Mutating a minibinder against urease

The target is a eukaryotic urease, possibly a single domain of it: MKLSPREVEKLSLHNAGYLAQKRLARGLQLNYTEAVALIATQILEFVRDGDKTVAELMDLGKQLLGRRQVLPAVPHLLHTVQVEGTFPDGTKLITVHDAIASEDGNLKLALHGSFLPGRE

The starting minibinder is: DEELEALFEHREEVFEEVKEEAEEAGGSPRDSFLYQLARNAYVNAKEALEKVKKAKEEGEDEEKAEALIEFLEDAIEFFKSILNQ

Predicted complex (target, then binder):
Amino acid sequence: MKLSPREVEKLSLHNAGYLAQKRLARGLQLNYTEAVALIATQILEFVRDGDKTVAELMDLGKQLLGRRQVLPAVPHLLHTVQVEGTFPDGTKLITVHDAIASEDGNLKLALHGSFLPGRE
Amino acid sequence: DEELEALFEHREEVFEEVKEEAEEAGGSPRDSFLYQLARNAYVNAKEALEKVKKAKEEGEDEEKAEALIEFLEDAIEFFKSILNQ
């Protein structure tokens, strides 16, 4: 099976998200680009799951990573993550404000869809 | 204060790295990761610029604030040009 050029272009973002998940799972703190990739790709995965509204996804995005999951400088530099999600009724912009808002993120959500073992 | 200092110390760590990747790609976001980085760098740079301008108006470290404004304005224009392609 052959991927379209558009499908090939999307793989780079998903690969970056998977690499960020691997580092997070090892207990490493993410840099700015890794944190952006993780938040953006997790939002896109939840869009594809099809059971959440834009408002729910914005709230979920704030829960993924906390200050302990990123390098000390990242909370000061990363305030907003914007990602375009394709819903059945069209493409919508999801804007996550205060992306690193808590001390700890919800790692179950942040590692959702990874190659880690199933449910705990 | 603490926010201004963190932006000043780490501005290149984020914004220059994304700029360099975009220049290597020819300034076109053909790569979804590059597009995502440029979009978010643009948004966060704009938010930082507004915070730095406010800090300058309130009399905080004017020299650092002016340097940051120049840096952020340049970064914003660069990322905007990428996103408009």

All structures and effects here are computed predictions, with no experimental confirmation.

1. Mutating binder leucine 7 to asparagine is predicted to weaken binding sharply. Leu7, in the first helix, only grazes target His76 and Leu77, and the mutant cannot be placed reliably. Asparagine is polar and a poor helix former, so it may unsettle the binder itself. The starting sequence remains the reference, which is replaced only when a design improves on it.

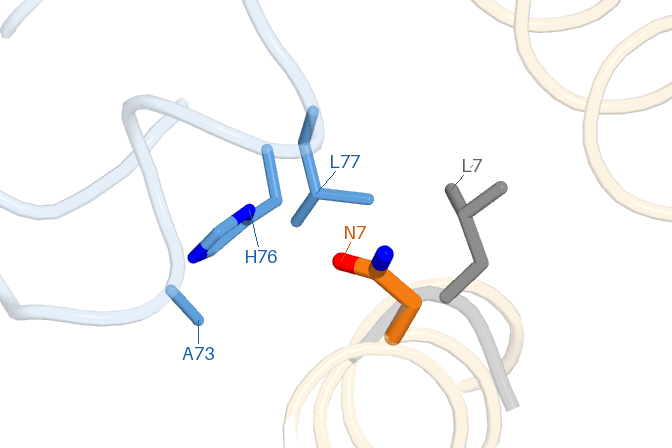
Leucine 7 to asparagine near target Ala73, His76 and Leu77, with the old side chain gray, the new one orange and target residues blue. In every panel, a dashed line is a polar contact in that particular model; the discussion ignores those that don't recur across predictions.

2. Changing valine 14 to phenylalanine and asparagine 44 to tyrosine gives a large predicted loss. In the reference, Val14 rests against target Tyr32 and Leu77, while Asn44, in the second helix, hydrogen bonds to target Tyr32 and the backbone of His79 and Thr80. No dependable complex emerges. The rings may be too bulky here, though neither mutation can be blamed alone.

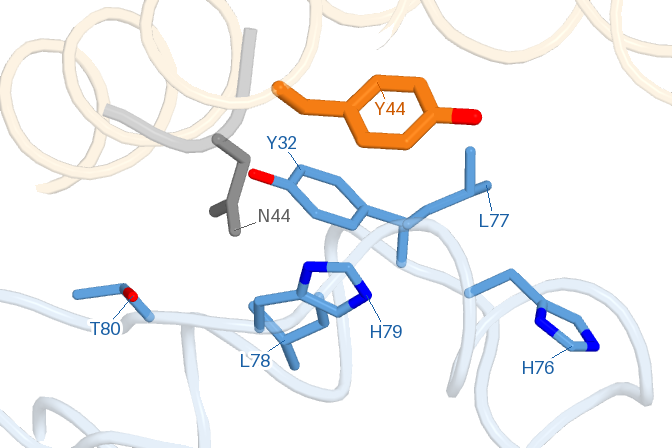
Asparagine 44 to tyrosine, with target Tyr32 and His76 through Thr80.

3. With arginine 30 to aspartate, computed binding goes down steeply. Arg30 sits in a binder loop and brushes target Glu9. An acid beside that glutamate could be repelled, but the mutant's position is too uncertain to confirm this.

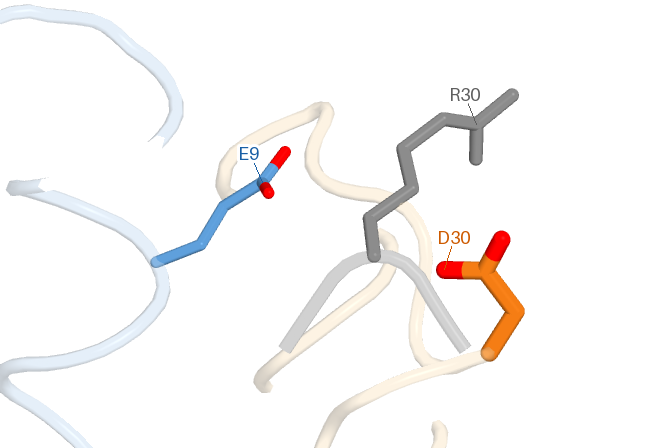
Arginine 30 to aspartate near target Glu9, overlaid on the reference pose.

4. The design carrying glutamate 21 to leucine scores far below the reference. Glu21, in the first helix, has no lasting contact with urease, and the mutant finds no convincing binding mode. The contacts do not explain this loss.

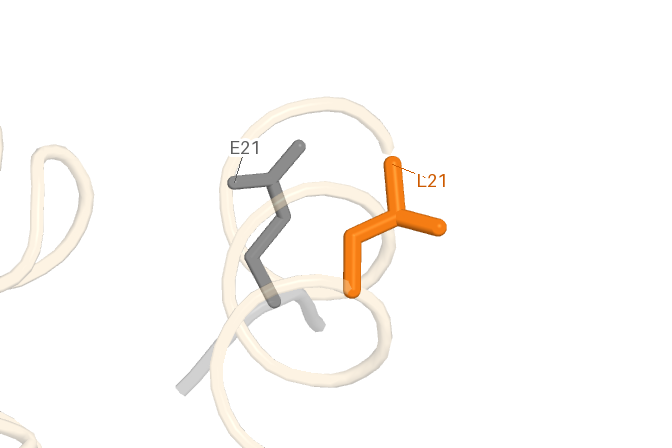
Glutamate 21 to leucine overlaid on the reference pose, with no target residue close enough to draw.

5. Glutamine 36 to leucine is predicted to strengthen binding. In the second helix, Gln36 lies against target Leu13 and Ala40 and hydrogen bonds to the backbone of Gln82. Leucine instead nestles among target Val36, Ala40 and Val83. Matching this nonpolar patch apparently outweighs losing the hydrogen bond, along with the packing of binder Arg39 on target Glu84 and binder Val43 on target Gln82. This becomes the reference.

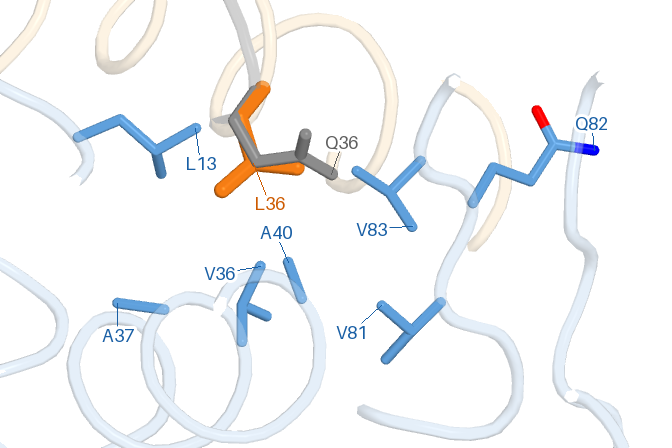
Glutamine 36 to leucine among target Leu13, Val36, Ala40, Gln82 and Val83.

6. Phenylalanine 33 to leucine leaves computed binding about level. Near the start of the second helix, leucine still meets target Leu13 and Ala16 but gives up contact with Ser12 and Thr33, including a hydrogen bond from its backbone to Ser12. Binder Glu3 gains a hydrogen bond to target His76. The ring seems dispensable, but the mutation is not kept.

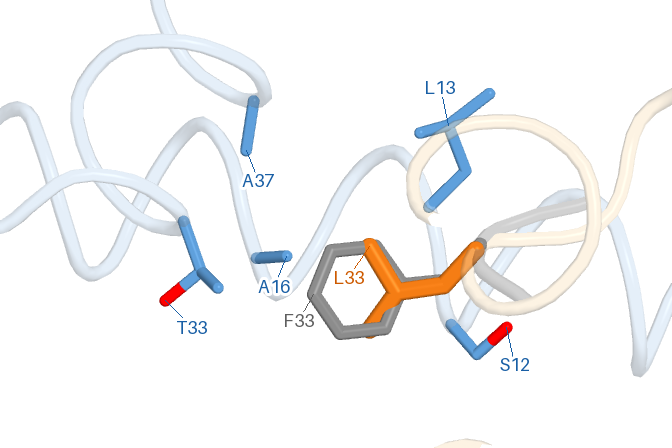
Phenylalanine 33 to leucine beside target Ser12, Leu13, Ala16 and Thr33.

7. Together, aspartate 31 to serine and asparagine 40 to glutamine are predicted to diminish binding. Ser31 loses the loop's hydrogen bond to target Ser12. Gln40 retains contact with target Val36, Val81 and the Gln82 backbone, but its own backbone no longer bonds to Tyr32. Either missing bond could matter.

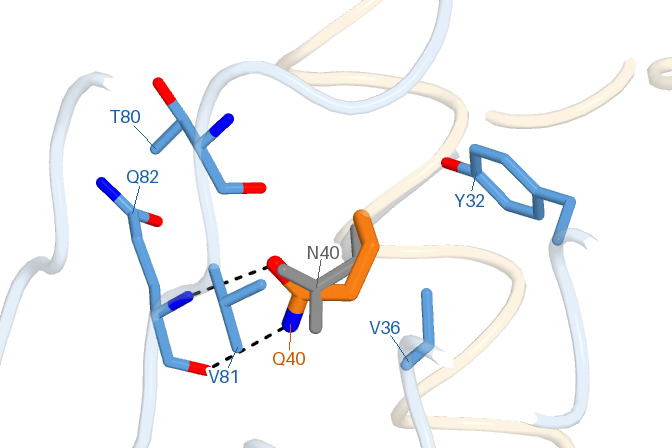
Asparagine 40 to glutamine, with target Tyr32, Val36, Val81 and Gln82.

8. Mutating arginine 39 to methionine makes little predicted difference. This second-helix arginine forms a hydrogen bond with target Gln82 and a salt bridge with Glu84, whereas methionine simply leans on Gln82. The polar contacts may barely repay the cost of shedding water. Arg39 stays.

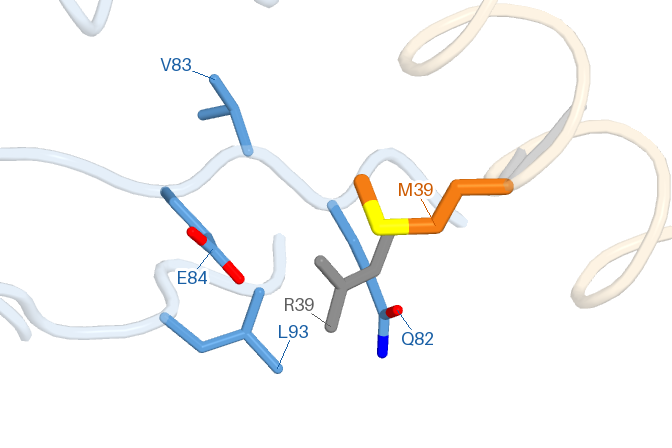
Arginine 39 to methionine near target Gln82 and Glu84.

9. Aspartate 31 to asparagine scores about even with the reference and is set aside. Both side chains hydrogen bond to target Ser12, suggesting that this contact needs no negative charge.

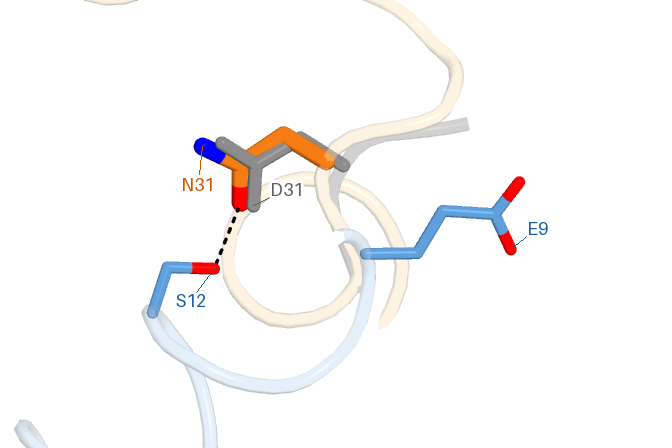
Aspartate 31 to asparagine beside target Glu9 and Ser12.

10. Combining phenylalanine 33 to leucine with tyrosine 35 to arginine brings a predicted gain. Leu33 sits against target Ser12, Leu13 and Ala16, while neither residue at binder position 35 touches urease consistently. Since Leu33 alone is neutral in design 6, Arg35 appears to make the difference, by itself or with the leucine, for reasons the contacts do not reveal. Both mutations carry forward.

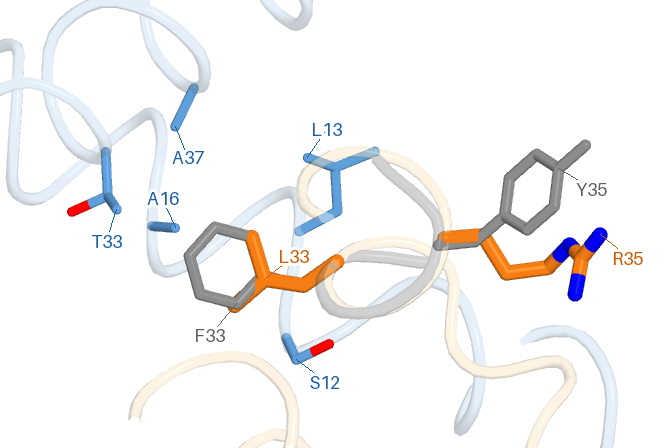
Phenylalanine 33 to leucine and tyrosine 35 to arginine, with target Ser12, Leu13 and Ala16.

11. With valine 18 to isoleucine, computed binding hardly moves. The larger first-helix side chain keeps target Tyr32 and also reaches Thr33, but binder Arg30 now lies near target Arg6. Those like charges may offset the added packing. Val18 is retained.

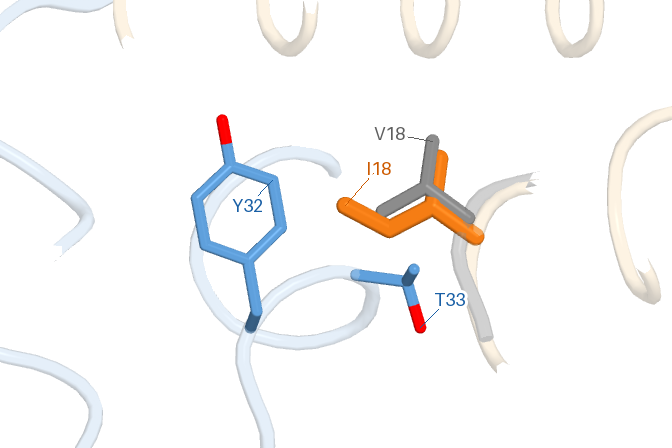
Valine 18 to isoleucine beside target Tyr32 and Thr33.

12. Glutamate 47 to methionine is predicted to be roughly neutral. This second-helix position exchanges a hydrogen bond to target Thr80 for packing against His79 and Thr80. The trade seems even, and the reference stands.

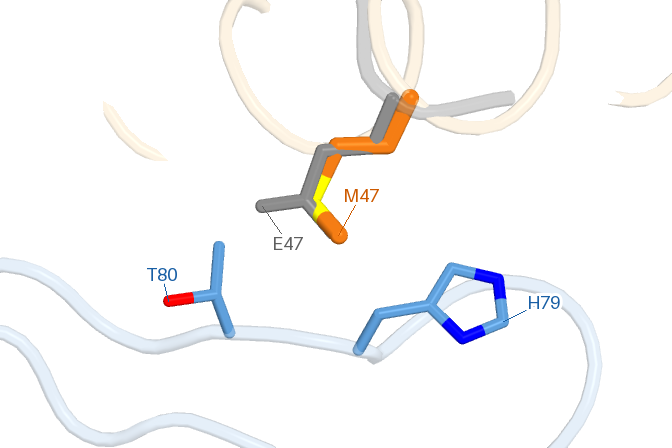
Glutamate 47 to methionine near target His79 and Thr80.

13. Pairing leucine 7 to phenylalanine with valine 14 to tyrosine produces a predicted loss. The partners are unchanged: target Leu77 for both positions, plus Tyr32 for position 14. The rings add bulk without finding new neighbors, so one or both may crowd the first helix.

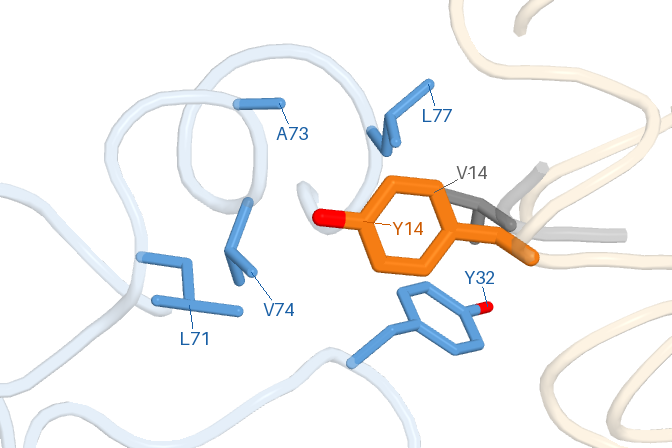
Valine 14 to tyrosine among target Tyr32, Ala73, Val74 and Leu77.

14. After arginine 30 to glutamate and leucine 33 to methionine, computed binding goes down. Arg30 packs against target Glu9, which Glu30 scarcely reaches, consistent with the repulsion suspected in design 3. Met33 gains target Ala37 and a backbone hydrogen bond to Ser12, but leaves Leu13. Binder Leu36 also loses target Val83, and binder Lys51 its bond to target His79. The two mutations' effects cannot be separated.

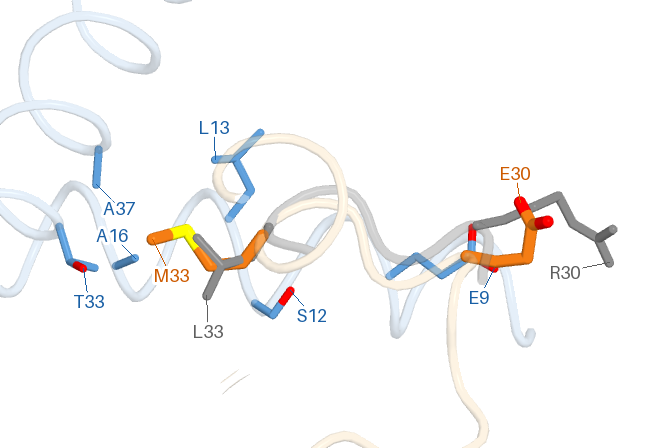
Arginine 30 to glutamate and leucine 33 to methionine, with target Glu9, Ser12, Leu13, Ala16 and Ala37.

15. Arginine 11 to tryptophan is predicted to boost binding. Arg11 has no stable partner on urease, whereas tryptophan reaches target Leu77, plausibly covering that nonpolar side chain well. Other first-helix contacts rearrange: binder His10 joins it on Leu77, Leu7 and Val14 let go, Ala6 leaves target His76, and Glu17 gains a hydrogen bond to target Thr33. Trp11 enters the reference.

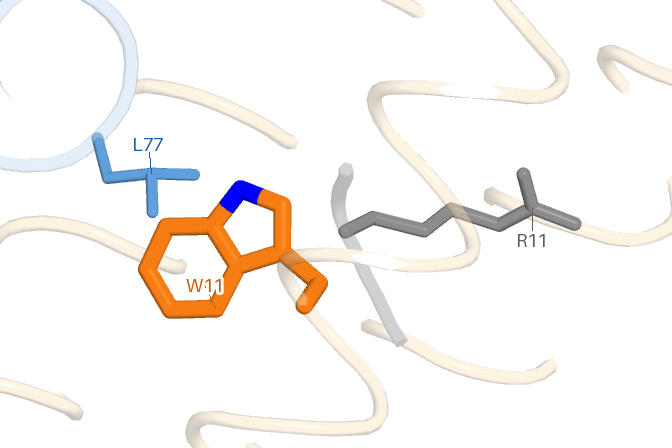
Arginine 11 to tryptophan beside target Leu77.

16. The design with histidine 10 to glycine and glutamate 21 to isoleucine scores above the reference. Glycine surrenders most of the histidine's contact with target Ala73 and Leu77, and position 21 still has no consistent partner. Meanwhile, binder Leu7 meets target His76 and binder Asn44 regains its bond to target Tyr32. Removing the histidine may let the helices settle better, though neither mutation is tested alone. Why isoleucine is tolerated at 21 when leucine fares badly in design 4 is unclear. Both mutations are kept.

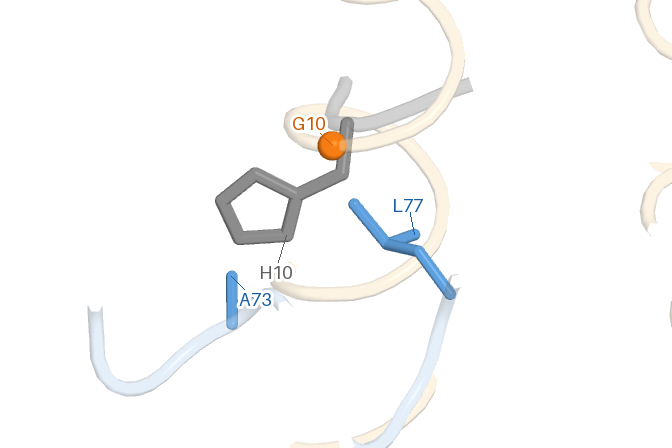
Histidine 10 to glycine near target Ala73 and Leu77.

17. Introducing asparagine 40 to lysine and asparagine 44 to proline is predicted to weaken binding drastically. Both asparagines hydrogen bond to the target backbone, Asn40 at Gln82 and Asn44 at His79 and Thr80. The mutant has no trustworthy placement. Losing both amides probably dismantles this network, and proline may also distort the second helix.

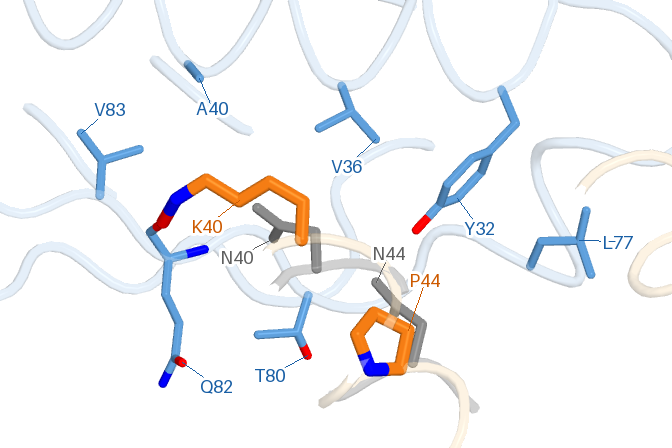
Asparagine 40 to lysine and asparagine 44 to proline, with target Tyr32, Val36, Thr80 and Gln82.

The best overall is design 16, which carries Gly10, Trp11, Ile21, Leu33, Arg35 and Leu36. It scores far above the start, with a confidently predicted interface.

Its sequence is: DEELEALFEGWEEVFEEVKEIAEEAGGSPRDSLLRLLARNAYVNAKEALEKVKKAKEEGEDEEKAEALIEFLEDAIEFFKSILNQ

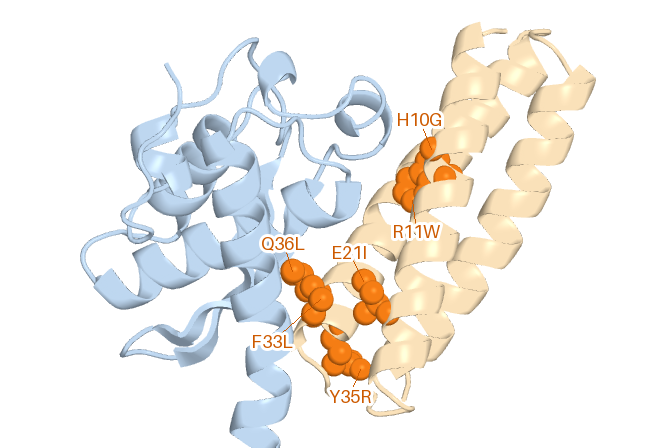
The final complex, with urease pale blue, the binder pale orange and side chains that differ from the start as orange spheres.

Against this urease, the predictions favor a second helix that combines nonpolar packing with hydrogen bonds to the target backbone. Leucine suits binder position 36, facing target Val36, Ala40 and Val83, while leucine or phenylalanine at 33 covers target Leu13 and Ala16. Arginine at 35 helps alongside Leu33 without a clear contact. Asparagines at 40 and 44 are worth preserving for the target backbone from His79 to Gln82, although they are only mutated in pairs. Binder positions 39 and 47 tolerate methionine.

Elsewhere on the binder, the predictions favor tryptophan at 11 against target Leu77, modest aliphatic side chains at 7 and 14, and Gly10 together with Ile21. In the loop, they favor arginine at 30 near target Glu9, and aspartate or asparagine at 31 for target Ser12. They argue against an acid at 30, asparagine at 7 and, without an evident reason, leucine at 21. Paired mutations also caution against aromatic rings at 14 and tyrosine or proline at 44.